The site on this bacterial glyoxalase posed a problem of mixed chemistry. A small nonpolar patch of alanine, phenylalanine and proline lay among many aspartates and glutamates, so a binder had to cover a hydrophobic surface while accommodating the carboxylates around it.

Target sequence: MSESPFHLAFPVSDLEATRAFFVDVLGCRVGRTDERWIDFDFFGHQISAHLRPEEVSASRTNEVDGDAVPVRHFGVVLAWEKWHELADRLRDAEVEFLIEPHTRFEGKPGEQATMFVQDPSGNALEFKSFRDPDQLFAT

Starting 70-residue minibinder: DSSSFFSESSDEDFEEELERLFEQYVAQVFRAVRDFVQNGGPGSFHQFIRAIRFFFRHYIRQVKRAWRRR

Predicted structure:
Amino acid sequence: MSESPFHLAFPVSDLEATRAFFVDVLGCRVGRTDERWIDFDFFGHQISAHLRPEEVSASRTNEVDGDAVPVRHFGVVLAWEKWHELADRLRDAEVEFLIEPHTRFEGKPGEQATMFVQDPSGNALEFKSFRDPDQLFAT
Amino acid sequence: DSSSFFSESSDEDFEEELERLFEQYVAQVFRAVRDFVQNGGPGSFHQFIRAIRFFFRHYIRQVKRAWRRR
Repeated sequence: MSESPFHLAFPVSDLEATRAFFVDVLGCRVGRTDERWIDFDFFGHQISAHLRPEEVSASRTNEVDGDAVPVRHFGVVLAWEKWHELADRLRDAEVEFLIEPHTRFEGKPGEQATMFVQDPSGNALEFKSFRDPDQLFAT
Repeated sequence: DSSSFFSESSDEDFEEELERLFEQYVAQVFRAVRDFVQNGGPGSFHQFIRAIRFFFRHYIRQVKRAWRRR
């Protein structure tokens, strides 16, 4: 449990679609709401979706290991087991992945899992995990 | 002396849930259309289509979930 929760505000184009994605697909709980914004409990962090269709933009990408990775993305690093539970949940929900759930560096100290999805407005989300949590800030 | 006959069918519950889900989907689509017609400007068409596609796919997802609980 984070003692200093991260806070992020981001633009969305449709609040009902956004609510359905974060609550029904990702399993988040709703915090405060307004006509033009909704807060979510995003894995213990506060994120705030603001209705700003004009501020939603196409993602730029960089190539990482042959994949086009969106430069702007947000998400969380989860415990290994929780990451795999979420991946199963998202597969069962038939979410369209930007980058399919997969592992890298299997059997090595930096073994990690990652996946990318988009919210209904096209914002990119990454969920990552390290098999050994001590590798998060390894050099 | 009349007695209550209690009858329950999973098919009736499933059909009621499908109707609820469809009505929800229709309402979401009409709202998105209204917003686009009233407030849409240049370049908003892609966001409108994204919302419609999400609502349809989410409706299908909910139908599949209801079927599994049947």

The binder presented mainly its second helix to the site. Its F54 and F55 covered the region around target A17, while arginines and a lysine reached toward the surrounding acids. Each round was compared with the reference, the best design up to that point. All structures, and all gains, losses and ties described here, were computed rather than measured.

## Round 1: S3Q/S4W

S3Q/S4W left predicted binding about the same. Both positions lay in the binder's N-terminal loop and made no lasting contact with the target before or after mutation, so even a large tryptophan added nothing to the interface. The starting design remained the reference.

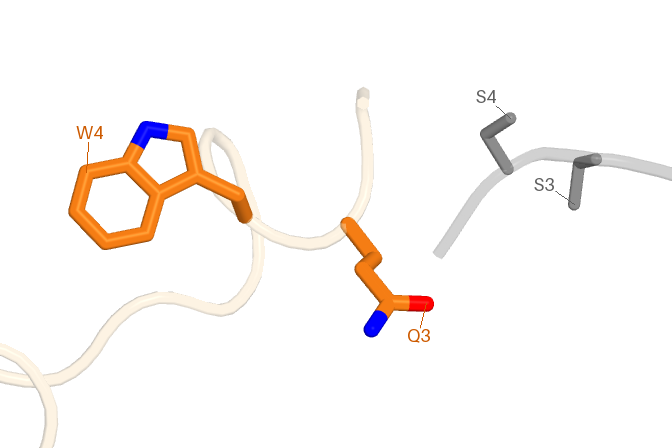
S3Q/S4W, with the old binder laid onto the new pose and no target residue near enough to draw; in the close-ups, old side chains are gray, new ones orange and target residues blue. Here and below, any dashes link polar atoms that lie close in one sampled model; the text goes by what most predictions agree on, which may be fewer bonds.

## Round 2: R53H/F54N/F55I

R53H/F54N/F55I was a far poorer predicted binder, and it could not be placed reliably on the target. In the reference, binder R53 formed a salt bridge with target E96, F54 rested against target A17, A20, F21 and P120, and F55 lay over target D14, E16 and A17. Losing both rings from the nonpolar patch was a plausible cause, although a positive charge was removed at the same time. The variant was discarded.

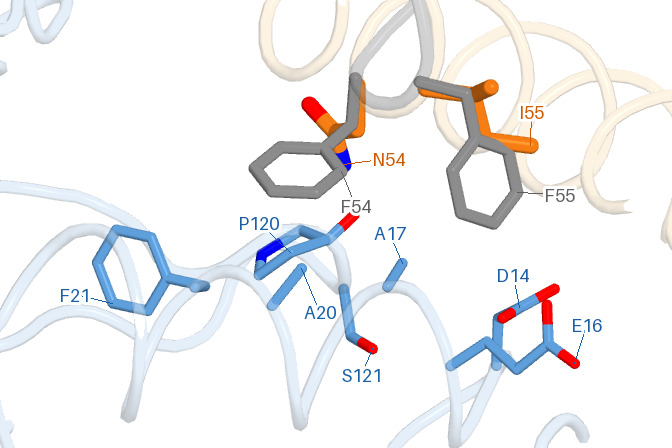
F54N/F55I, with the variant laid onto the earlier design's pose, beside target D14, E16, A17, A20, F21 and P120.

## Round 3: G43T/H58L

With G43T/H58L, the modelled interface deteriorated sharply. Binder H58 had leaned against target D24 and hydrogen-bonded to it, whereas leucine, which has no side-chain donor, only grazed target A20 and D24. Binder loop position 43 stayed clear of the target with either residue. Binder Q28 gained a hydrogen bond to target E16, but this apparently did not make up for the loss at D24, and the reference stood.

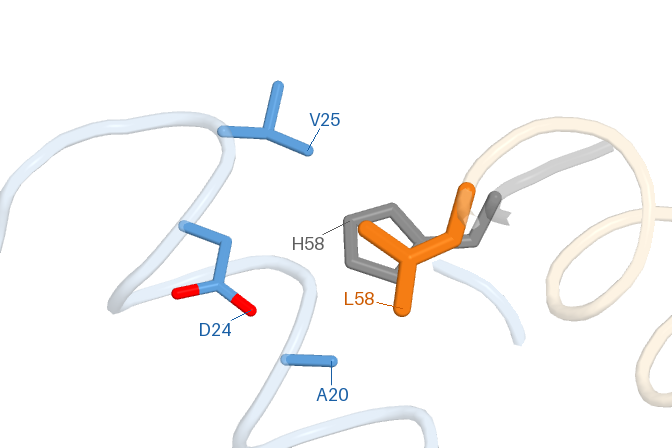
H58L beside target A20, D24 and V25.

## Round 4: A51G/R53L/R61A

A51G/R53L/R61A came out behind in the prediction and was dropped. Binder A51 had touched target D14, while glycine, a poor helix former, merely brushed target P120. R53L removed the salt bridge to target E96. Binder A61 lay against target A93 and E94, but lacked the arginine's contact with target V25 and its hydrogen bond to the A93 backbone. Each mutation gave something up, so the loss could not be assigned to one.

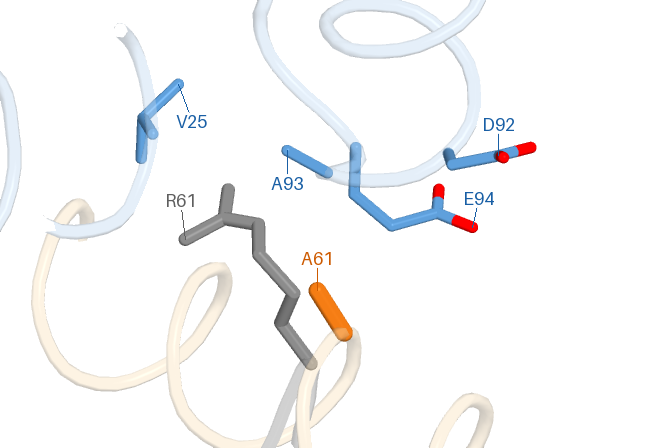
R61A beside target V25, D92, A93 and E94.

## Round 5: Q47M/R61Y/K64R

Q47M/R61Y/K64R was predicted to bind about as well as the reference, which was retained. Binder M47 kept the contacts with target S13 and V56 but not the hydrogen bond to S13. Binder Y61 covered target V25, D92 and A93 without bonding to the A93 backbone. At binder position 64, the salt bridge moved from target E94 to D92, whose backbone also accepted a hydrogen bond.

Elsewhere, binder R50 and R68 paired with target E96 and D92, respectively, while binder R57 lost its packing against E96 and its bond to the target E94 backbone. Gains and losses appeared to cancel.

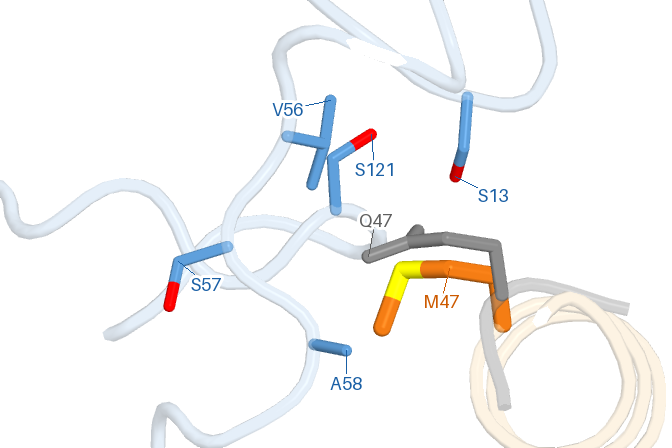
Q47M beside target S13, V56, S57, A58 and S121.

## Round 6: Q28S/G43T/K64R

Q28S/G43T/K64R was a better predicted binder. On the binder's first helix, S28 hydrogen-bonded to target E16, which the glutamine had only skimmed. Binder T43 made slight contact with target S13 and P53, and R64 preserved the lysine's salt bridge to target E94. Binder R68 also paired with target D92, and binder Q47 moved its hydrogen bond from target S13 to the backbone of target P53.

Fuller pairing of the acidic rim may have explained the gain, though no mutation was tested alone. All three were carried forward in the new reference.

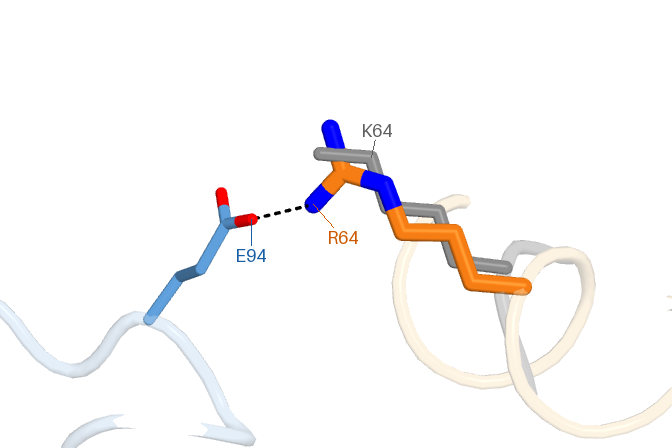
K64R beside target E94.

## Round 7: R50Y/F55Y/R61E

R50Y/F55Y/R61E fell far behind in the prediction, with no dependable binding arrangement. Binder R50 had donated hydrogen bonds to target Q118 and the P120 backbone, and binder R61 to the target A93 backbone. Tyrosine could hardly reproduce an arginine's bonding pattern, and glutamate brought negative charge toward an acidic surface. F55Y also added a hydroxyl to a ring lying closely over target D14, E16 and A17. Any of these could have contributed, and none was kept.

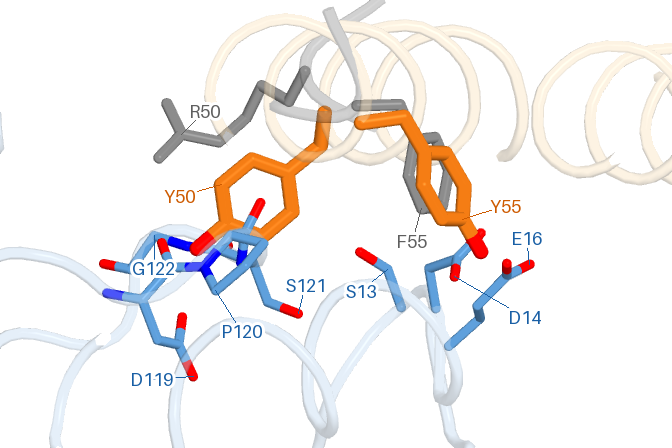
R50Y/F55Y, with the variant laid onto the earlier design's pose, beside target S13, D14, E16 and D119 through G122.

## Round 8: R50L/R53N/R64N

R50L/R53N/R64N was predicted to bind worse and was set aside. Binder L50 only lightly touched target P120, S121 and G122, without the arginine's hydrogen bonds. The short, neutral asparagines at binder positions 53 and 64 lost hold of target E96 and E94, and the salt bridge from binder R68 to target D92 also disappeared. The result suggested that this edge of the site favored long, positive side chains.

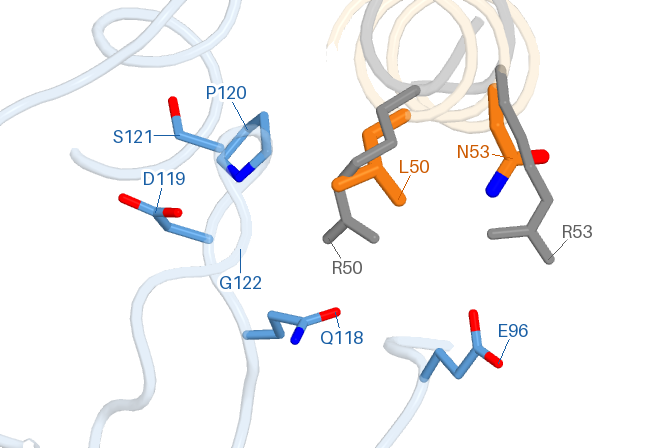
R50L/R53N beside target E96 and Q118 through G122.

## Round 9: F54Q/F55M/R68P

The modelled interface deteriorated severely with F54Q/F55M/R68P, to the point that the binder's position was uncertain. Glutamine put a polar group where binder F54 had covered the nonpolar patch, and methionine replaced the flat ring of F55 with a flexible chain. R68P removed the partner of target D92 and probably disturbed the end of the binder's second helix. As in round 2, the loss of both rings was confounded with another change. The reference was unchanged.

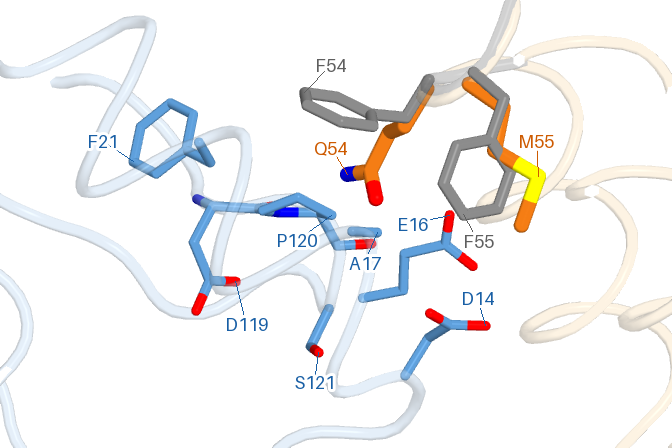
F54Q/F55M, with the variant laid onto the earlier design's pose, beside target D14, E16, A17, F21, P120 and S121.

## Round 10: F54K/F55L/R57L

F54K/F55L/R57L was a much poorer predicted binder and yielded no trustworthy complex. Lysine at binder position 54 would have faced the nonpolar patch, where burying a charge is costly, and leucine offered less surface than F55. R57L removed a side chain that had lain along target E96, paired with its charge and bonded to the target E94 backbone. The variant was rejected, and it suggested that positive charge suited the rim better than the center.

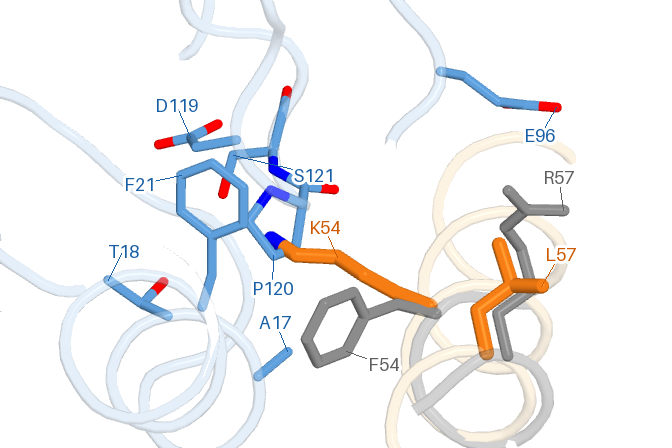
F54K/R57L, with the variant laid onto the earlier design's pose, beside target A17, F21, E96 and P120.

## Round 11: P42H/H58K

P42H/H58K was predicted to bind far worse. In the binder's loop, P42 had rested on target P53, whereas histidine only grazed target P53 and E54. Binder K58 touched target A20 but, despite its charge, did not take over the hydrogen bond to target D24. Binder R50 gained a salt bridge to target E96 but lost its bond to the P120 backbone, and binder R57 lost part of its grip.

Together with round 3, this pointed to a specific fit between histidine and target D24, although both rounds included a second mutation. Neither change was adopted.

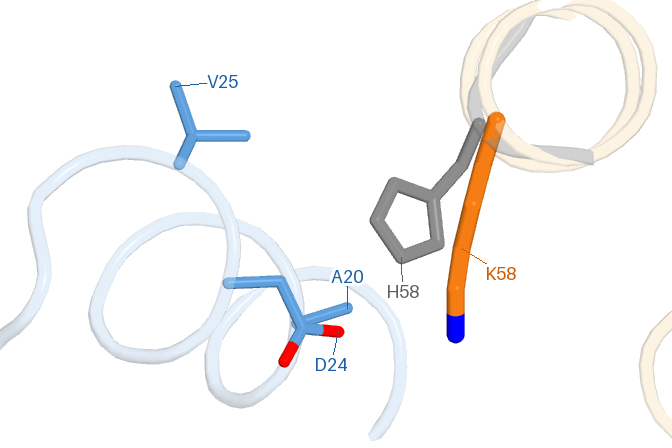
H58K beside target A20, D24 and V25.

## Round 12: R31E/R64Y

R31E/R64Y came out far behind in the prediction, and its placement on the target was unreliable. Binder R31 had formed salt bridges with target D14 and E16, so glutamate probably turned attraction into repulsion. At the other end of the interface, tyrosine could not replace the charge pairing between binder R64 and target E94. The reference kept both arginines.

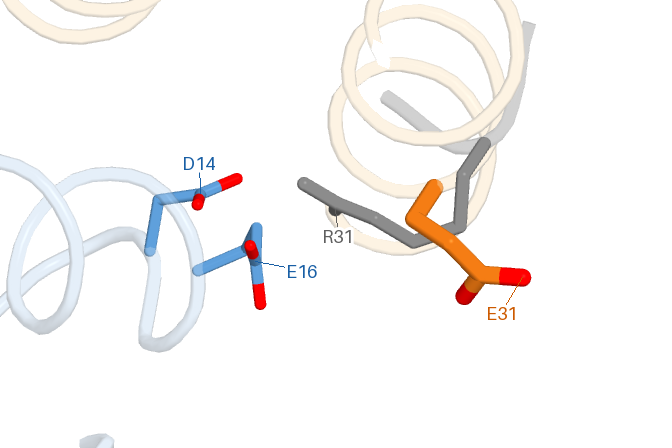
R31E beside target D14 and E16.

## Round 13: R50K/A51R

R50K/A51R caused the modelled interface to deteriorate greatly, and was not carried forward. Binder R51 did form a salt bridge with target D14. However, binder K50 only brushed target Q118, P120 and G122, keeping the arginine's charge without its hydrogen bonds. Binder Q47 lost contacts with target S13 and P53, and binder R68 lost its salt bridge to target D92. A new charge pair evidently did not offset these losses, which may have reflected the missing guanidinium at position 50, crowding at position 51, or both.

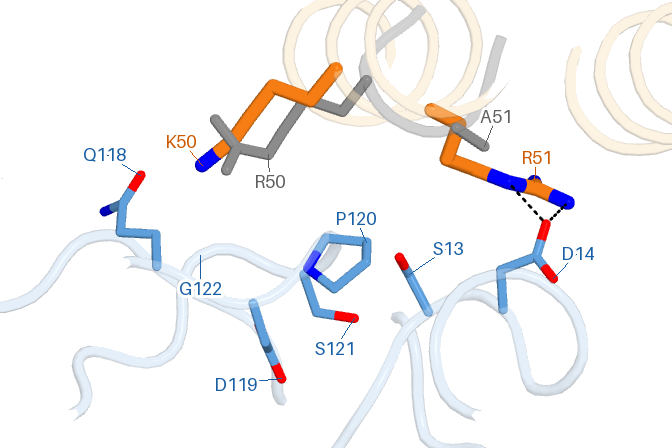
R50K/A51R beside target S13, D14 and Q118 through G122.

## Round 14: P42R/A51I

P42R/A51I came out ahead in the prediction and became the reference. Binder I51 kept the contact with target D14 and extended to target A17 and P120, plausibly filling out the nonpolar core beside the phenylalanines. Binder R42 formed a salt bridge and a backbone-to-backbone hydrogen bond with target E54. Binder Q47 left the target P53 backbone to bond with target S13 again, and settled against target V56.

The gain came despite binder R42 approaching the positive R36 of the target, and binder D35 approaching the negative D14. The share due to each mutation was not resolved.

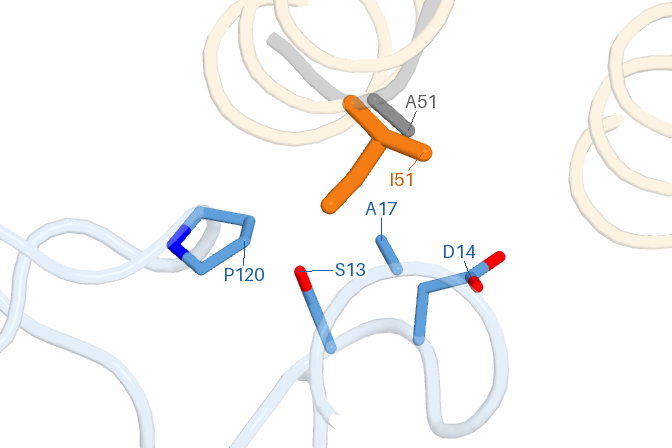
A51I beside target S13, D14, A17 and P120.

## Round 15: S28H/R57Q/R64V

S28H/R57Q/R64V was a poorer predicted binder. Binder H28 touched target E16 without the serine's hydrogen bond, and binder R31 lost its salt bridge to the same glutamate. Binder Q57 and V64 made no lasting target contact, giving up the arginines' hold on target E96 and E94. Weaker pairing at both acidic ends of the site was the likely explanation, and the reference stayed in place.

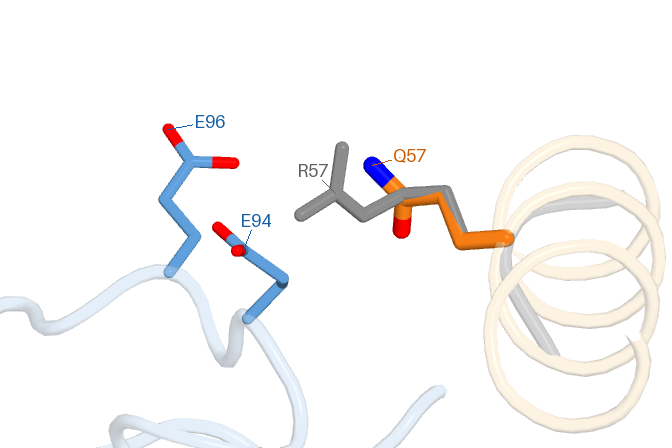
R57Q beside target E94 and E96.

## Round 16: S2D/S3Q/Q38R

The modelled interface was essentially unchanged by S2D/S3Q/Q38R. Binder positions 2 and 3 in the N-terminal loop and position 38 in the first helix did not engage the target with either set of residues. The added charges found no partner there and were not retained.

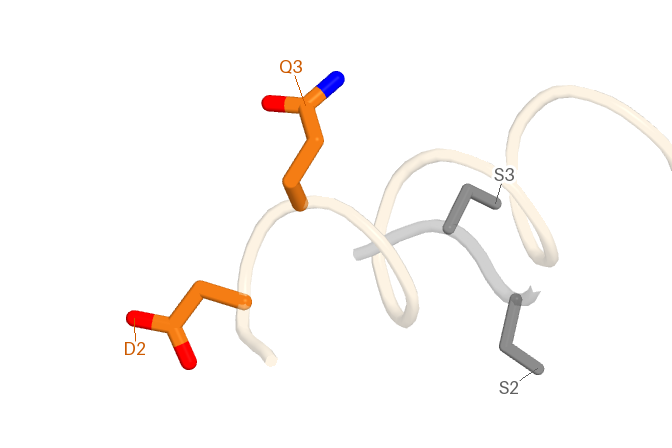
S2D/S3Q, with the old binder laid onto the new pose and no target residue near enough to draw.

## Round 17: S4W/Q62L

S4W/Q62L came out roughly level in the prediction, so the reference was kept. Binder position 4 again stayed away from the target. Position 62 lay on the binder's interface helix, but neither glutamine nor leucine held a target contact there, which probably explained why the added hydrophobicity made little difference.

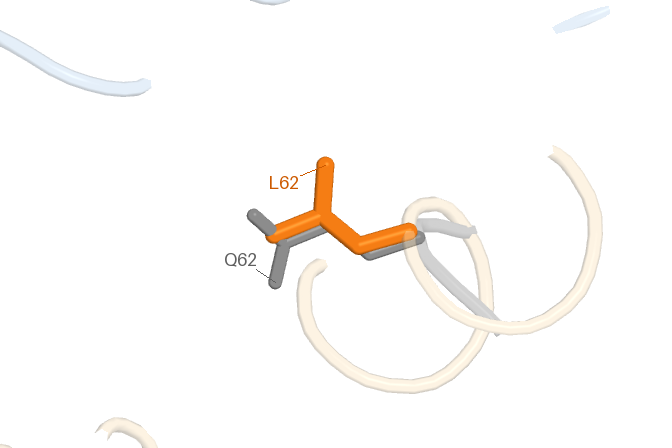
Q62L, with no target residue near enough to draw.

## The resulting design

The best design overall came from round 14 and carried Q28S/P42R/G43T/A51I/K64R. It was a far better predicted binder than the starting design, and its interface was modelled with confidence.

Final sequence: DSSSFFSESSDEDFEEELERLFEQYVASVFRAVRDFVQNGGRTSFHQFIRIIRFFFRHYIRQVRRAWRRR

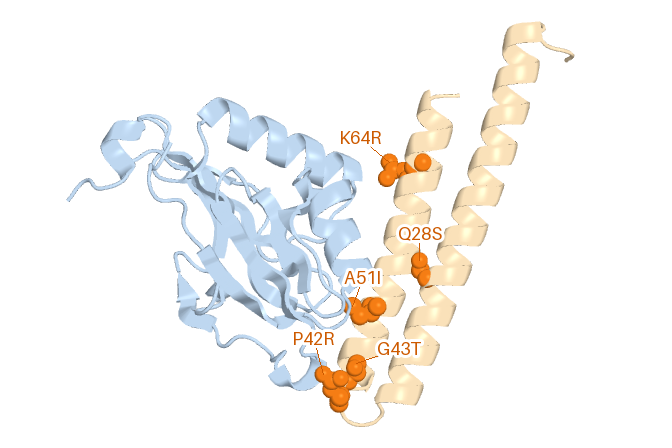
The whole final complex, with the target in pale blue, the binder in pale orange and side chains that differ from the start as orange spheres.

The predictions favored a nonpolar center, with binder F54, F55 and I51 covering the patch formed by target A17, A20, F21 and P120. Beside it, they favored precise hydrogen-bond donors: binder H58 for target D24, R50 for target Q118 and the nearby backbone, and S28 for target E16. Around the rim, they favored long, positive side chains, with binder R31 at target D14 and E16, R42 at target E54, R53 and R57 at target E96, R64 at target E94 and R68 at target D92. Binder positions 47 and 61 appeared more tolerant, accepting methionine and tyrosine in a variant that preserved their packing.

Because mutations were always combined, these preferences remained inferences. The predictions disfavored variants that replaced the phenylalanine pair, shortened or neutralized the rim arginines, pointed glutamate at the acidic surface, or used lysine in place of binder R50 or H58. Added bulk or charge at positions out of the target's reach brought no predicted benefit.